# Mutating a minibinder against Solibacillus telomeric repeat-binding factor 2

The target is telomeric repeat-binding factor 2 from Solibacillus.

Target sequence: MKKRWMLLLILILVLAACGKEEEETLLETDGTSTVYESEESLTHSMEGVTLKLDYTVNKVSAEPGELILEIKGTIENEYSQIVYYTPDFTIQTLEQDEIEQLSSSVENEQIMVNPQMETTFNVTYLIPQHIYDENKSLNMRVPAAFKEPESESSGDALGDFANWEIPIK

Starting binder sequence: MKKKRGAFMTKKDRQEIKKFLKELFEENGLEFKSDMQEVLYMVEFHYIFKDYPNKSMEELKELFKEQFPEVKERVKERAKQ

Modelled complex:
């Protein structure tokens, strides 16, 4: 007798294991693929302050879905005092259809960078499928760094805003 | 012309949602395994935020909790392609 009643027990264990392991495994998988990657850093040079940005465009799924624009930035402060940076970018089509920020690594809404130091950050934006389909690039406007916290005064700015046309495919 | 599709999430909204999602995961014995996985759940909350412009943040959080099993299934299906 090679076949035993253990077949029923094995089936029960398999069902229990599959249920839990499948759920945990699938929750651990992000399921995205990078469809575009910036070829060179975007550099914004201000008065003693340098912003460098790199980005990827990531597809969430093959079925009707969005794409995720992930932007990684570095603020390098060679100015003489603390500088403040708020990574709120305006990203839009030529028709001025704006895409929305989803998340930011910036906990306090504003980055504070001590003199002679640098800080990295990450922000993500949602690209609706129709915007991705209809556009080869987007326009990205980034703010300047400031000498005062929460300032919007041009007198406190360490430069102008920067603009790029960024390819997304 | 009618009002545009729902208002954008503010920075405060995004921070509050991020905190809520982390707490919800902990309550269910889960952890985010990557930053992108967290972004995928932000996308799911974003849909509810847009679909219900008249609900308060607390009402949206409760609705998301009610939908959490289905949200997990959608994120899981996206991971398969």
């Amino acid at each position: 007798m090679k076949k035993r009643w253990m077949l029923l027990l094995i089936l029960i264990l398999v069902l229990a294991a599959c249920g839990k392991e499948e759920e945990e495994t699938l929750l651990e998988t992000d399921g995205t693929s990078t469809v575009y990657e910036s070829e060179e850093s975007l550099t914004h040079s201000m008065e003693g302050v340098t912003l460098k940005l790199d980005y990827t465009v990531n597809k969430v799924s093959a079925e009707p879905g969005e794409l995720i624009l992930e932007i990684k930035g570095t603020i390098e402060n060679e100015y003489s005092q603390i500088v403040y940076y708020t990574p709120d970018f305006t990203i839009q089509t030529l028709e001025q259809d704006e895409i929305e920020q989803l998340s930011s690594s910036v906990e306090n809404e504003q980055i504070m960078v001590n003199p002679q130091m640098e800080t990295t950050f990450n922000v993500t934006y949602l690209i609706p499928q129709h915007i991705y389909d209809e556009n080869k690039s987007l326009n990205m406007r980034v703010p300047a760094a400031f000498k005062e916290p929460e300032s919007e005064s041009s007198g406190d700015a360490l430069g102008d805003f920067a603009n790029w046309e960024i390819p997304i495919k | 012309m009618k009002k545009k599709r729902g208002a954008f999430m503010t920075k405060k909204d995004r921070q509050e949602i991020k905190k809520f999602l982390k707490e919800l995961f902990e309550e269910n014995g889960l952890e985010f395994k990557s930053d992108m996985q967290e972004v995928l759940y932000m996308v799911e909350f974003h849909y509810i935020f847009k679909d219900y412009p008249n609900k308060s943040m607390e009402e949206l959080k409760e609705l998301f909790k009610e939908q959490f099993p289905e949200v997990k299934e959608r994120v899981k299906e996206r991971a398969k392609q």

All structures and outcomes here are computed predictions, and real proteins may behave differently.

1. What does Y47R do in the binder's second helix? It is predicted to boost binding. Y47 hydrogen-bonds to target E66, whereas R47 forms salt bridges with target E63 and E66. A positive side chain probably suits this acidic patch better than a neutral hydroxyl. This design becomes the parent sequence, on which further mutations are built.

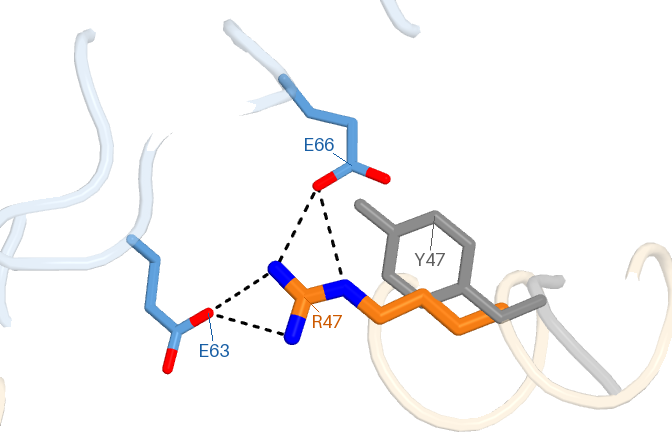
Y47R beside target E63 and E66, with the old side chain gray, the new one orange and target residues blue. Throughout, dashed lines are the polar contacts of just the one model drawn; the description keeps to bonds found in a majority of the models.

2. How does F8K, in the binder's opening loop, fare? It is predicted to diminish binding, so F8 stays. The phenylalanine lies against target E98, I99 and E100. Lysine makes a salt bridge with E98 and still touches E100, but leaves I99. The ring's broad surface seems to be worth more here than a charge pair.

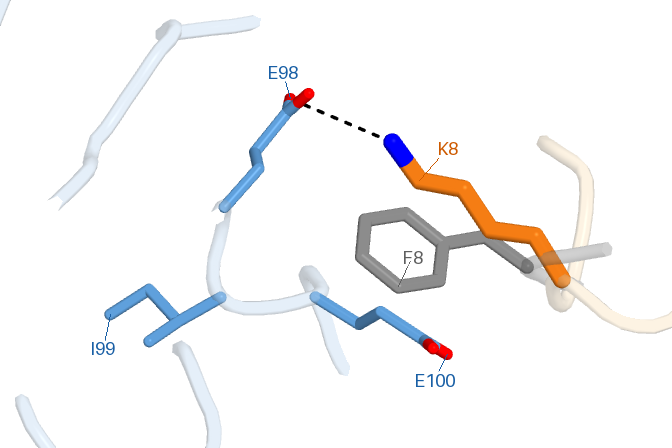
F8K with target E98, I99 and E100.

3. What about K4R, earlier in the same loop? Predicted binding is essentially unchanged. Neither side chain has a lasting contact with the target, and the charge stays the same. The parent sequence keeps K4.

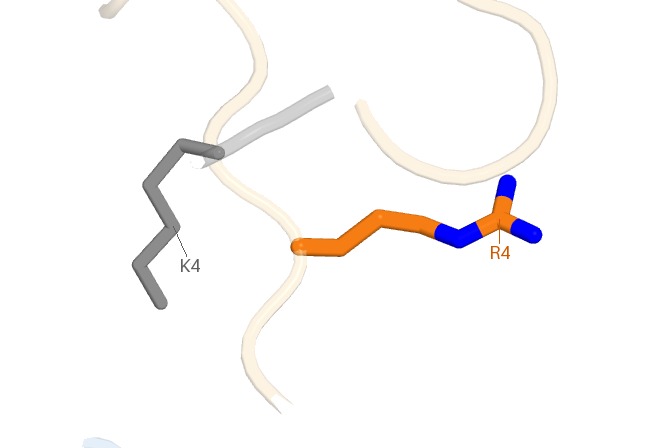
K4R, with the old binder laid onto the new pose and no target residue near enough to draw.

4. What happens with K18A in the first helix? Predicted binding stays about level, and the mutation is not kept. K18 hydrogen-bonds to the backbone of target S104, while alanine makes no regular contact. That bond apparently adds little, perhaps because water can replace it.

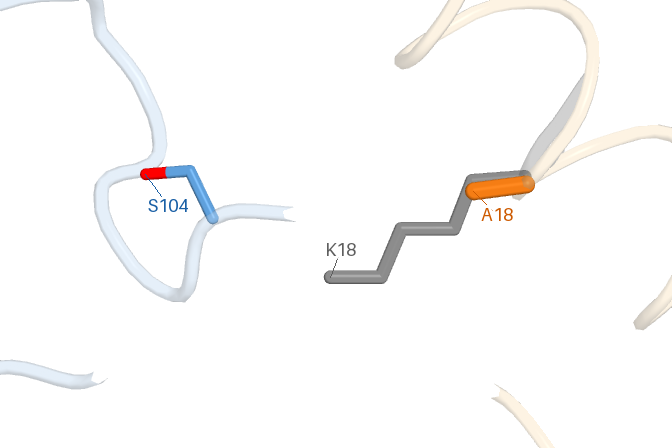
K18A with target S104.

5. How does M36S/M42W in the second helix compare? It makes no appreciable difference to predicted binding. M36 touches target D30 and T32, and serine retains only D30. M42 just grazes target L102, while tryptophan rests against L102 and S103; binder R14 meanwhile loses its contact with L102. Gains and losses may cancel, but this design cannot separate them. Neither mutation is carried forward.

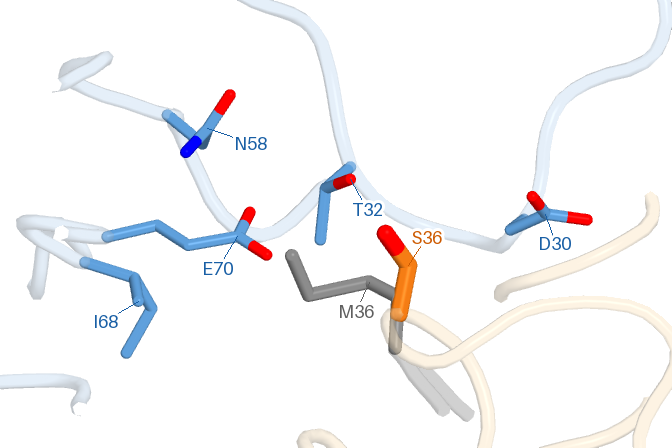
M36S with target D30, T32, N58, I68 and E70.

6. What follows from M9E/H46S, in the opening loop and second helix? The pair is predicted to diminish binding sharply and is dropped. In the parent sequence, the M9 backbone and H46 hydrogen-bond to target E100, both residues touch target L102, and H46 also reaches L126. The mutant cannot be placed reliably, so its contacts are unknown. An added negative charge near E100 or a shorter side chain at position 46 could be responsible.

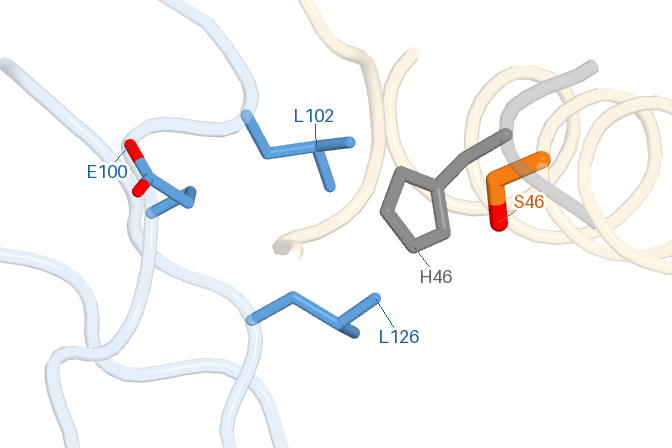
H46S with target E100, L102 and L126.

7. What is the effect of V39A in the second helix? It is predicted to boost binding and joins the parent sequence. Valine touches target I68; with alanine, the binder shifts and this position meets both I68 and T124. Binder D35, M36 and V43 gain contacts with target N122, E70 and L102, respectively, although H46 leaves L102. The smaller side chain probably lets the helix settle more snugly on the target's strands.

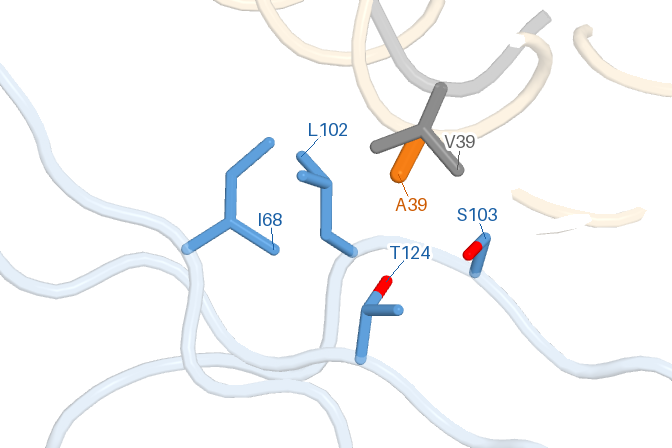
V39A with target I68, L102, S103 and T124.

8. How does the binder respond to F25L/H46R, in the first and second helices? The pair is predicted to boost binding, and both mutations are carried forward. Position 25 has no persistent target contact before or after. H46 hydrogen-bonds to target E100 and touches L126; arginine keeps L126, lies along E100 and forms a salt bridge with it. That makes H46R the likelier contributor, though an effect of F25L cannot be excluded.

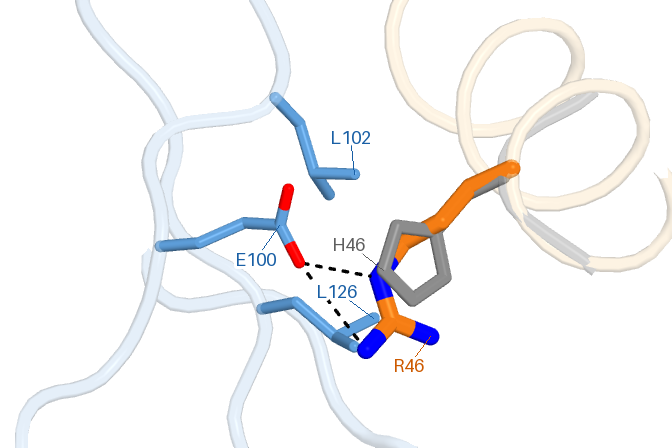
H46R with target E100, L102 and L126.

9. What does D35S do in the second helix? It is predicted to diminish binding, so D35 remains. Aspartate hydrogen-bonds to target N122 but sits near the like charge of target E70. Serine hydrogen-bonds to both, so the local chemistry does not explain the result. The cost may lie elsewhere: binder V43 loses contact with target V60, R78 loses its bond to that residue's backbone, and R46 fits less closely against target E100.

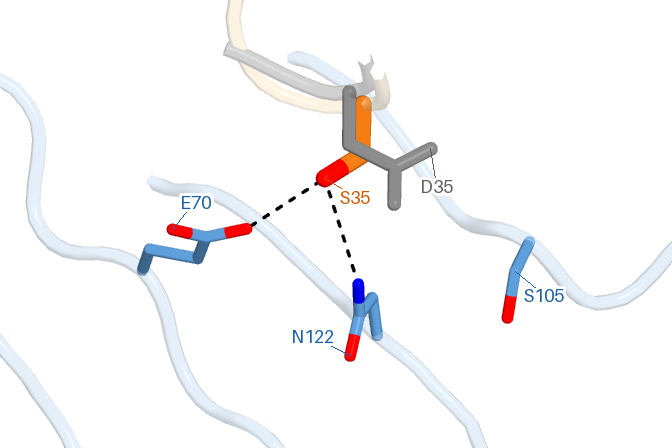
D35S with target E70, S105 and N122.

10. And R46A, farther along that helix? It is predicted to diminish binding greatly and is discarded. Alanine gives up arginine's salt bridge with target E100 and its contact with L126, while binder L40 and V43 lose touch with target I68 and V60, respectively. This single mutation suggests that the reach and charge of R46 help anchor the helix.

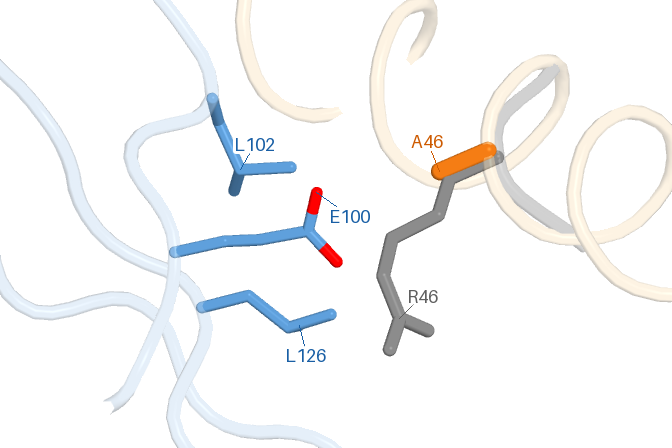
R46A with target E100, L102 and L126.

11. What comes of R14S/K33E, in the first helix and the loop after it? This design is predicted to diminish binding markedly, leaving the parent sequence in place. R14 hydrogen-bonds to target Q101 and lies against Q101 and L102, which serine only brushes. Position 33 makes no sustained contact in either form. Shortening R14 is a plausible cause, but the charge reversal at 33 may also matter against so acidic a target.

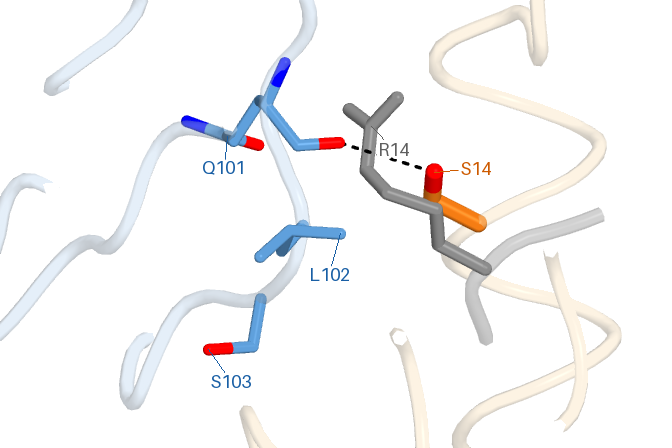
R14S with target Q101, L102 and S103.

12. How does F8N/D35E, in the opening loop and second helix, turn out? It is predicted to diminish binding severely and is not retained. Asparagine keeps the F8 contact with target E100 but loses E98 and I99. E35 trades aspartate's hydrogen bond to target N122 for bonds to S103 and the S104 backbone. Losing the ring probably hurts, as with F8K, but each mutation's share is unresolved.

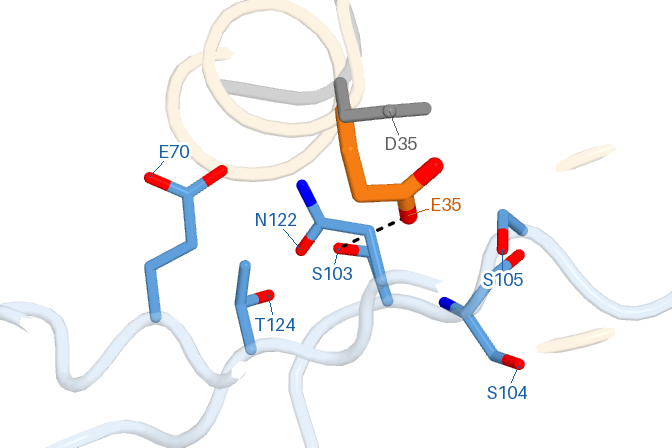
D35E with target E70, S103, S104, S105, N122 and T124.

13. Where does A39G in the second helix lead? It is predicted to diminish binding, so A39 stays. Alanine's methyl group rests on target I68 and T124, whereas glycine only skims them and nearby L102 and S103. Glycine also tends to destabilize helices. With valine apparently too bulky and glycine too small, alanine seems the closest fit.

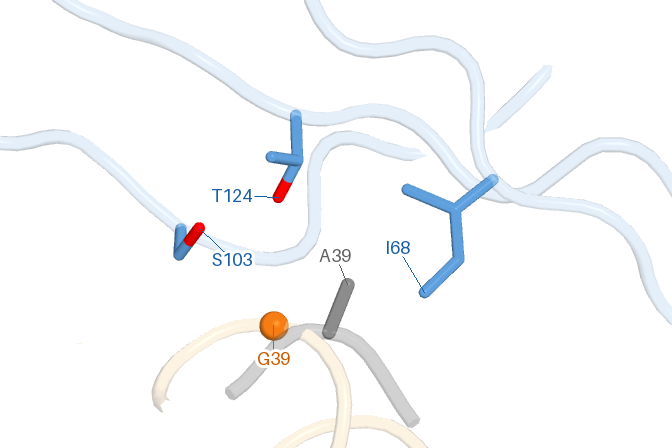
A39G with target I68, S103 and T124.

14. What about K3H/D35Q, in the opening loop and second helix? The pair is predicted to diminish binding and is set aside. Neither residue at position 3 engages the target consistently. Q35 removes the like charge near target E70 and hydrogen-bonds to S103 instead of N122. As with D35S, binder V43 and R78 lose interactions with target V60, hinting that position 35 influences how the whole binder sits.

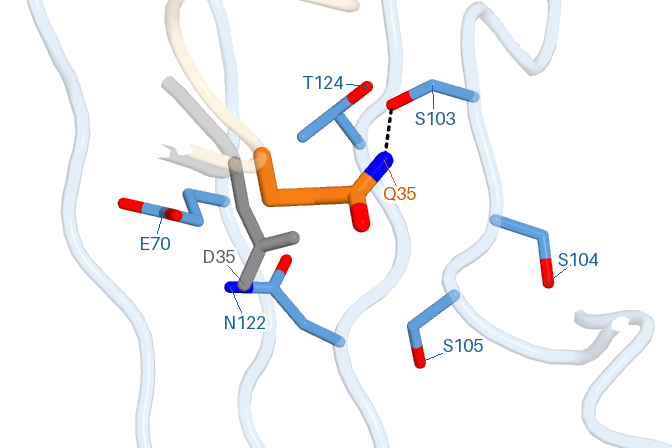
D35Q with target E70, S103, S104, S105, N122 and T124.

15. How does M9F in the opening loop perform? It is predicted to diminish binding, and the parent sequence keeps M9. Both residues hydrogen-bond to target E100 through their backbone, so the local contacts offer no explanation. Binder Q81 does lose its bond to the backbone of target A62, possibly reflecting an adjustment to the rigid ring.

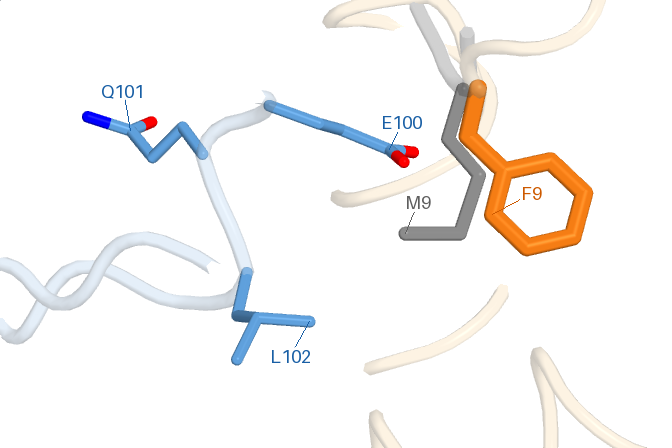
M9F with target E100, Q101 and L102.

16. What does A39V/L40I do in the second helix? It is predicted to diminish binding and is not adopted. Valine retains alanine's contacts with target I68 and T124, but position 40 moves from target V60 and I68 to D30 and T32. Binder D35 loses target N122, and M36 loses target N58. Adjacent beta-branched residues may seat the helix less well, consistent with design 7, though the effect of L40I alone is unknown.

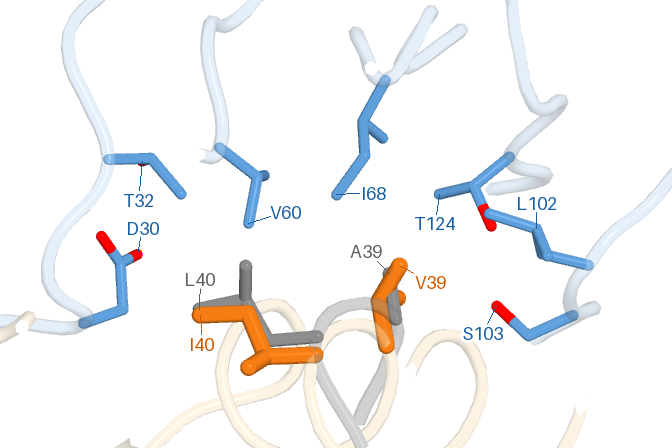
A39V/L40I with target D30, T32, V60, I68, L102, S103 and T124.

17. What is the effect of R14I in the first helix? It is predicted to diminish binding, so R14 is kept. Isoleucine still lies against target Q101 and L102 but cannot supply arginine's hydrogen bond to Q101. Binder L40 and V43 also lose contacts, and gains at K11, Q15 and K50 do not compensate. Nonpolar bulk alone seems insufficient here.

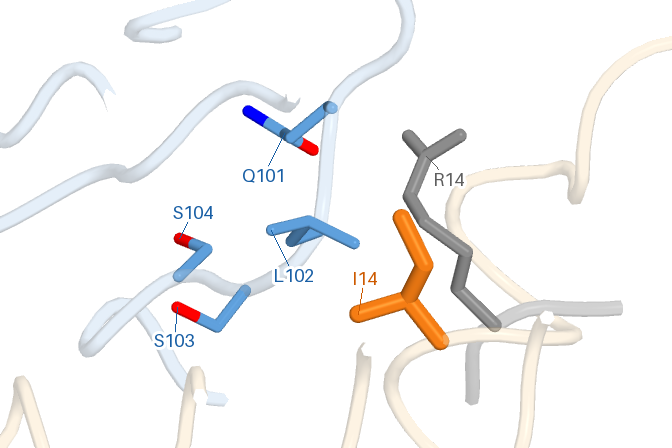
R14I with target Q101, L102, S103 and S104.

The best sequence overall is design 8, which carries F25L/V39A/H46R/Y47R and is predicted to boost binding greatly over the start.

Final binder sequence: MKKKRGAFMTKKDRQEIKKFLKELLEENGLEFKSDMQEALYMVEFRRIFKDYPNKSMEELKELFKEQFPEVKERVKERAKQ

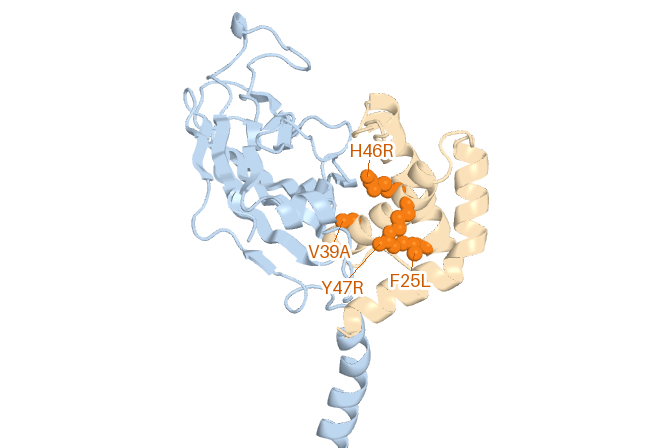
The final complex, with the target pale blue, the binder pale orange and side chains that differ from the start as orange spheres.

What does this target want from a binder? The predictions favor a helix lying close against the nonpolar patch of target V60, I68 and L102, with a small alanine at binder position 39 among the larger M36, L40, M42 and V43. They favor long, positive side chains at binder positions 46 and 47, pairing with target E100 and E66. Beyond that helix, they prefer an aromatic ring at binder position 8 and an arginine at 14 that can hydrogen-bond to target Q101. Binder D35 and M9 are also preferred, for less evident reasons, while positions 4 and 18 tolerate the changes tried.

The predictions disfavor shortening R46, replacing F8 with a polar residue or R14 with a nonpolar one, and putting glycine or valine at 39. A new salt bridge or hydrogen bond is not enough by itself: it appears to help when the surrounding fit is preserved.